User: The target is 16S rRNA (Guanine966-N2)-methyltransferase from Negativicoccus.

Target sequence: MRIIGGTRRGHKLAAPKGMATRPTQDRVREAIFNTLVNIGLLETRVLDLYAGTGAMALEALSRGAEFACAVDEKTAAVIRQNAEVCDFSSQIEVREQRVESALANLPQNQPFDYVFLDPPYQRGLVEPVLRELLRARLVQPTSVVVVEQAREESLEIPKGYRLWRQKHYGGTMVTYLVVEREEG

Starting binder: MSAASREEVRDFFMRALAVFGRMPGATGDTPEEKFEEFIRRYESDPAVREEARAVFAEHRAVSLARSQ

Expert: Every structure here, and every gain, loss or lack of change, is a computed estimate rather than a measurement.

User: Binder R60, in helix 3, lies against target I39, G40 and T44, hydrogen-bonds to the L42 backbone and forms a salt bridge with D113. What does R60→Q do?

Expert: Predicted affinity is lower, so the starting design stays. The variant cannot be placed reliably on the target, but a shorter, neutral glutamine would presumably give up the salt bridge.

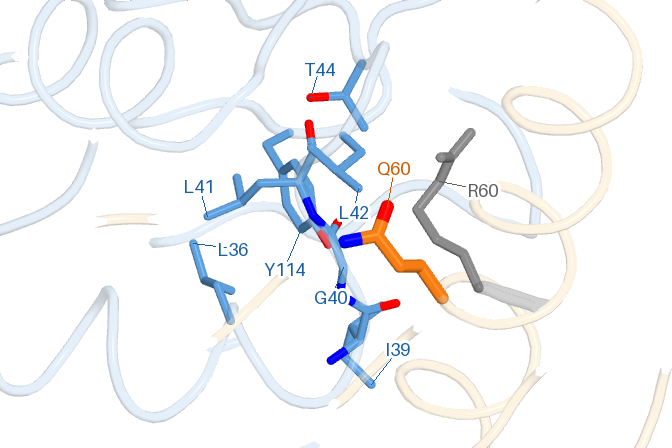
R60→Q laid onto the starting pose, with the old side chain gray, the new one orange, and target residues including I39, G40, L42 and T44 blue. Each close-up shows one of several predicted models, with close polar atoms joined by dashes; a bond that most other predictions lack is treated as absent in the text.

User: Binder R49, also in helix 3, forms a salt bridge with target E43. What about R49→H?

Expert: Computed binding is about the same, and R49 is retained. Histidine only grazes E43, which suggests that this salt bridge is dispensable.

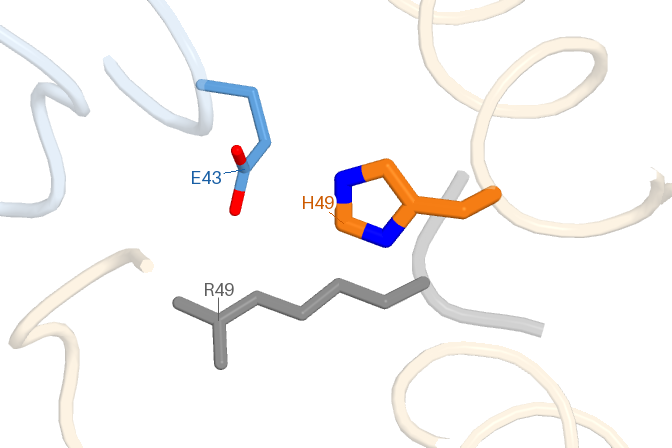
R49→H beside target E43.

User: Further along helix 3, binder S63 rests on target I39. How does S63→I fare?

Expert: It brings a predicted gain and becomes the best design so far. Isoleucine meets the same I39, probably offering it a better hydrophobic partner. Elsewhere, target W164 hydrogen-bonds to the backbone of binder L64 instead of binder S67, and binder R49 loses its salt bridge.

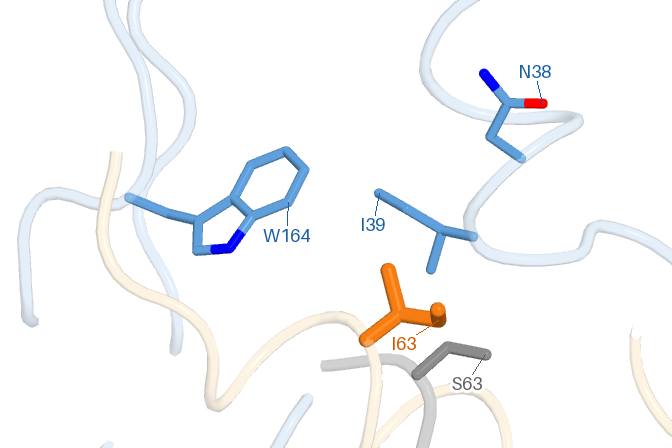
S63→I with target N38, I39 and W164.

User: Binder A4, in helix 1, skims target T7, L42 and S62 through G64, while binder R60 contacts target I39, G40, T44 and D113. What happens with A4→L plus R60→K?

Expert: The calculation disfavors the pair, and neither is kept. No dependable bound arrangement emerges. Lysine keeps the charge but lacks arginine's broad hydrogen-bonding tip, and leucine may crowd its neighbors; either could be responsible.

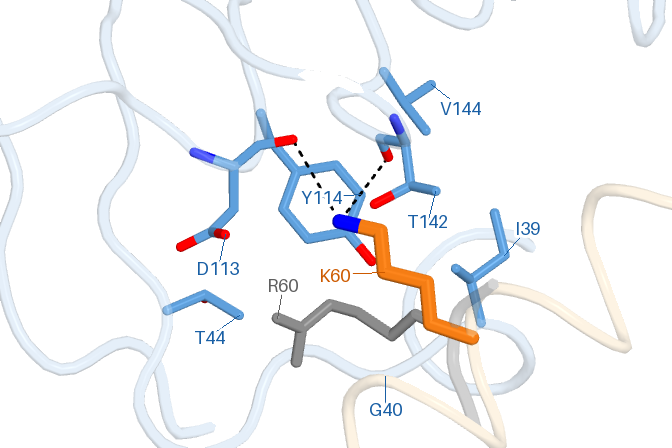
R60→K with target I39, G40, T44 and D113.

User: In helix 1, binder E8 hydrogen-bonds to the backbone of target G6. In helix 3, binder R53 leans on target E43 and forms salt bridges with it and E66. What about E8→I with R53→K?

Expert: The predicted gain is large, making this the best design so far. I8 nestles against target G6 and R63, while K53 still touches E43 and pairs with E66. Binder A4, R15 and R49 pick up contacts with target T7, N38 and E43, respectively, as binder S2 and A3 let go of target G64 and T7. The new nonpolar packing may help, but the two mutations' contributions cannot be separated.

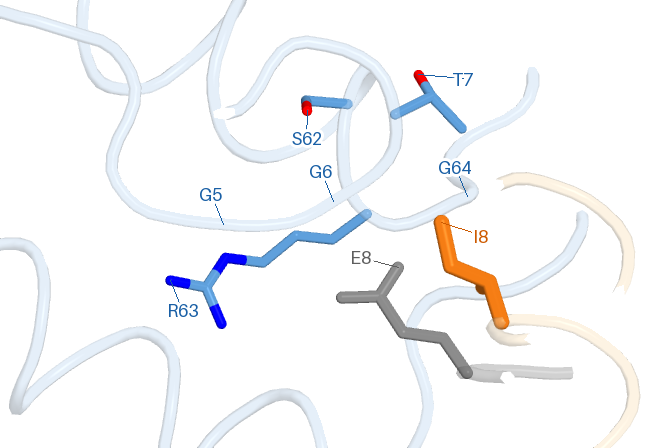
E8→I with target G6, T7, R63 and G64.

User: Binder V9, in helix 1, sits against target L42. What does V9→A do?

Expert: Computed binding goes down, so valine stays. Alanine hardly reaches L42, likely leaving that hydrophobic side chain less well covered.

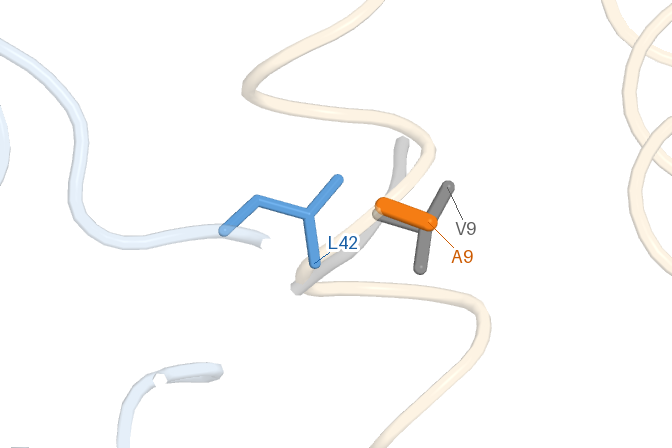
V9→A beside target L42.

User: Binder I63 touches target I39. How does I63→L compare?

Expert: The predicted effect is negative, and I63 remains. Leucine still meets I39, but binder H59 loses a hydrogen bond to that residue's backbone, while binder K53 gains a salt bridge to target E43. Shape seems to matter here as well as hydrophobicity.

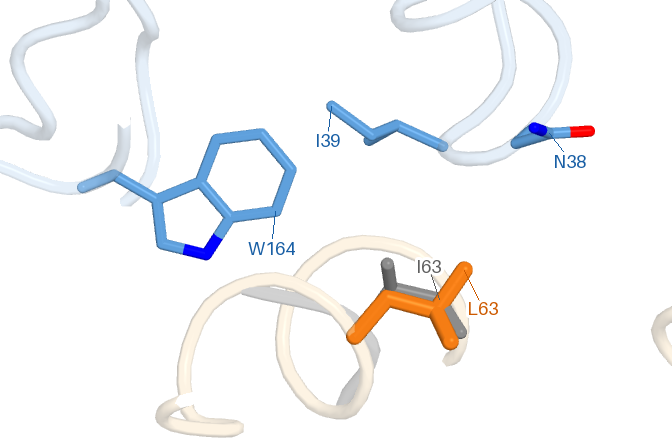
I63→L with target N38, I39 and W164.

User: Binder F56, in helix 3, lies across target L42 and E43. What follows from F56→D?

Expert: A large predicted loss follows, so F56 is kept. Aspartate makes only glancing contact with target G40 and L42. Binder I8 and R60 also slip off target G6 and T44, and binder R15 switches from target N38 to the V37 backbone. The likely cost is removing a broad nonpolar ring while adding negative charge near E43.

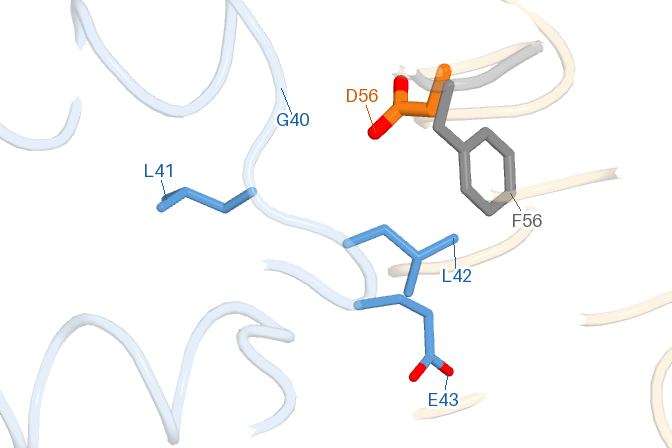
F56→D with target G40, L41, L42 and E43.

User: Binder R49 is again paired with target E43. What about R49→E?

Expert: Predicted affinity is lower, and arginine stays. Glutamate puts a negative charge close to E43. Since histidine is tolerated in an earlier design, repulsion is a likelier cause than the missing salt bridge. A new bridge from binder K53 to E43 does not compensate.

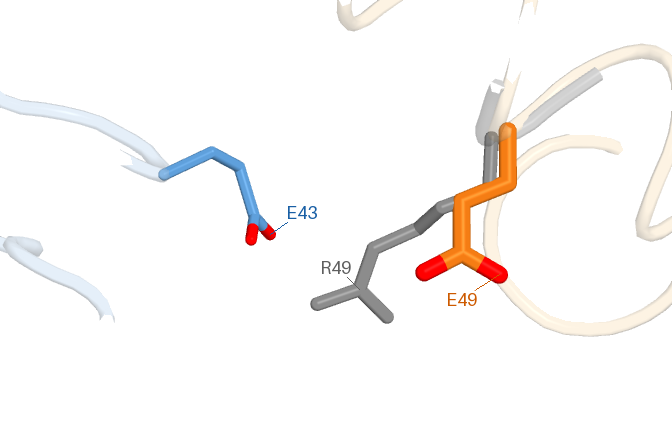
R49→E beside target E43.

User: Binder A4 touches target T7. Binder L64, in helix 3, fits among target I39, T142, V144, W164 and V178, its backbone hydrogen-bonding to R162 and W164. How do A4→S and L64→F fare together?

Expert: Computed binding goes down sharply, and both are dropped. Serine still touches T7, but phenylalanine loses T142 and W164, and binder R60 comes away from target G40 and T44. The ring may be too bulky for this pocket, though a contribution from serine cannot be excluded.

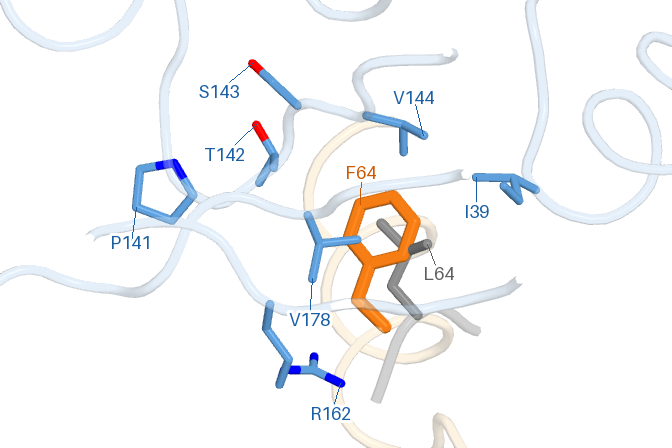
L64→F with target I39, T142, V144, R162 and V178.

User: Binder S67, in the tail after helix 3, has no lasting target contact. What does S67→V do?

Expert: It is disfavored by the calculation, so serine remains. Valine reaches target W164, but binder H59 and L64 lose hydrogen bonds to target I39 and R162, and binder R15 trades target N38 for the V37 backbone. Those shifts may outweigh the added packing.

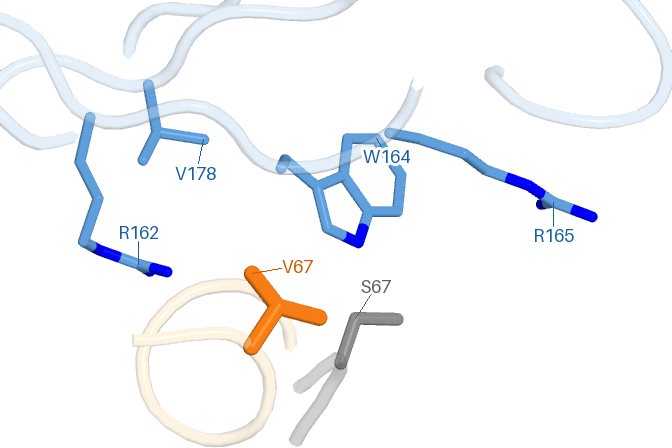
S67→V with target R162, W164, R165 and V178.

User: Binder R15, in helix 1, hydrogen-bonds to target N38. What about R15→E?

Expert: The result is a predicted loss, and R15 is retained. Glutamate finds no stable partner on the target, plausibly because it is shorter and cannot donate hydrogen bonds as arginine does.

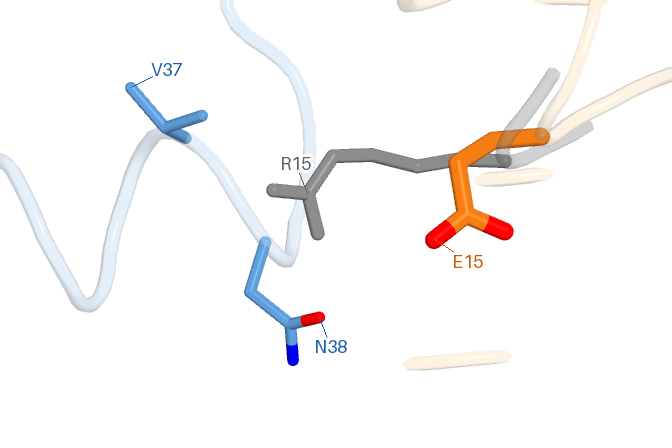
R15→E with target V37 and N38.

User: Binder F12, in helix 1, rests against target G40 and L42. How does F12→R fare?

Expert: Predicted affinity is higher, and this becomes the best design so far. Arginine keeps the L42 contact and hydrogen-bonds to the backbone of target V37. Binder K53 gains a salt bridge to target E43, while binder I8 and H59 lose contacts with target G6 and I39. The site may suit a flexible side chain with a nonpolar stem and a polar tip.

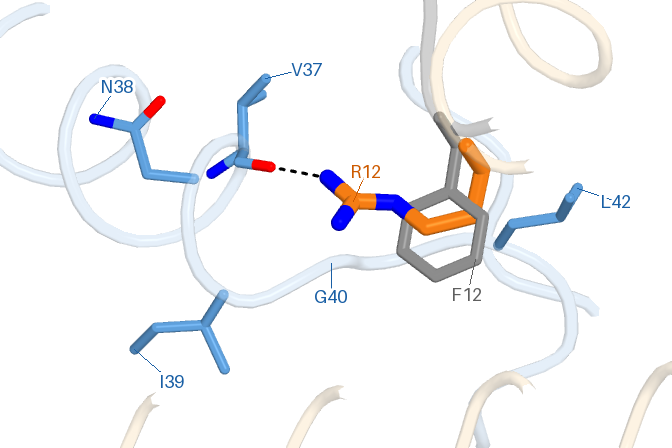
F12→R with target V37, G40 and L42.

User: Binder R12 now contacts target V37 and L42, while the binder's own I39, in helix 2, makes no persistent target contact. What about R12→Q with I39→V?

Expert: The predicted effect is neutral, and neither is adopted. Glutamine keeps L42 but loses the V37 hydrogen bond, and binder V39 stays off the interface. Binder R15 gains packing against target N38, and binder H59 regains its bond to the target I39 backbone. The mutations could be harmless or could offset each other.

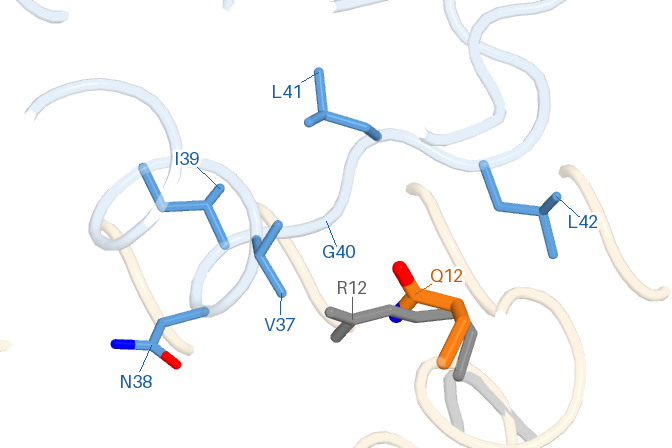
R12→Q in the double mutant, with target V37, N38 and L42.

User: And R12→Q alone, starting from those same V37 and L42 contacts?

Expert: Computed binding is essentially unchanged, so R12 stays. Glutamine again touches L42 without bonding to V37. That hydrogen bond is therefore unlikely to explain arginine's advantage over phenylalanine, and binder I39→V appears to matter little.

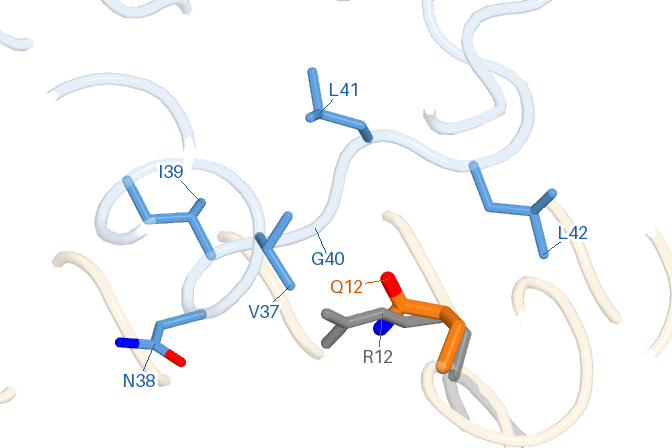
R12→Q alone, with target V37, G40 and L42.

User: Binder V9 touches target L42, and binder R60 contacts target I39, G40, T44 and D113. What happens with V9→W plus R60→L?

Expert: The predicted effect is strongly negative, and both are discarded. With no trustworthy model of the complex, contacts cannot explain it. Tryptophan may be too large, and leucine cannot form a salt bridge with D113.

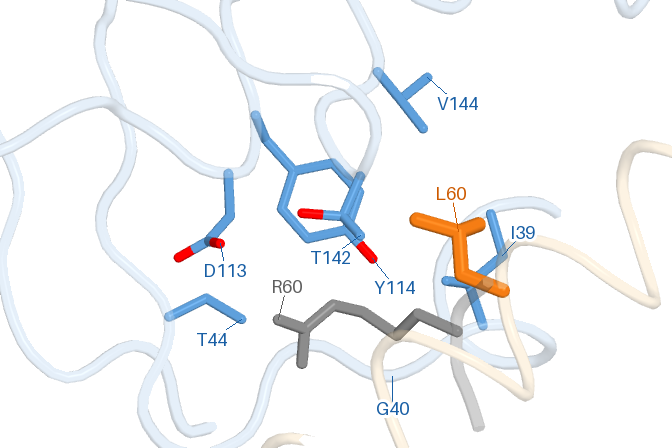
R60→L with target I39, G40, T44 and D113.

User: Which design is best overall, and what does this target want from a binder?

Expert: The best carries E8→I, F12→R, R53→K and S63→I. Its predicted affinity is far higher than the starting design's, and its interface is modelled with confidence.

Its sequence: MSAASREIVRDRFMRALAVFGRMPGATGDTPEEKFEEFIRRYESDPAVREEAKAVFAEHRAVILARSQ

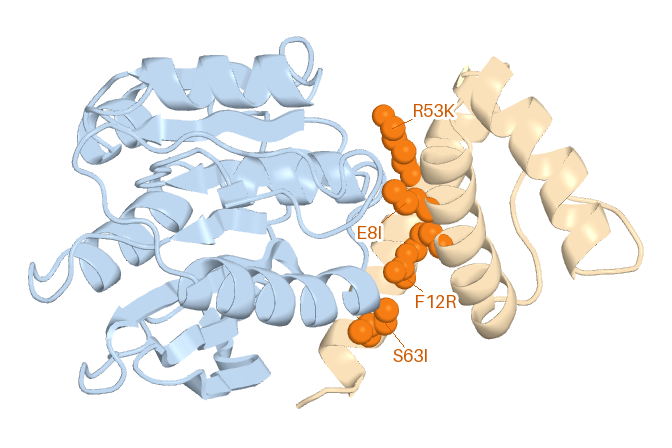
The whole final complex, with the target pale blue, the binder pale orange, and side chains that differ from the start as orange spheres.

The predictions favor well-fitted hydrophobic side chains around target I39 and L42: binder V9 and F56 against L42, isoleucine rather than serine or leucine at binder position 63, and binder L64 in the pocket that includes target I39, V144 and W164.

Around that core, they favor binder R60 reaching target D113, binder R15 bonding to target N38, and arginine or glutamine at binder position 12. Binder I8 and K53 are favored as a pair, facing target R63 and the acidic E43 and E66, respectively.

They disfavor acidic residues at binder positions 15, 49 and 56, shrinking position 9 to alanine, and valine at position 67. Every design that replaces R60, or puts an aromatic ring at position 9 or 64, also shows a predicted loss, though among these only R60→Q is assessed on its own.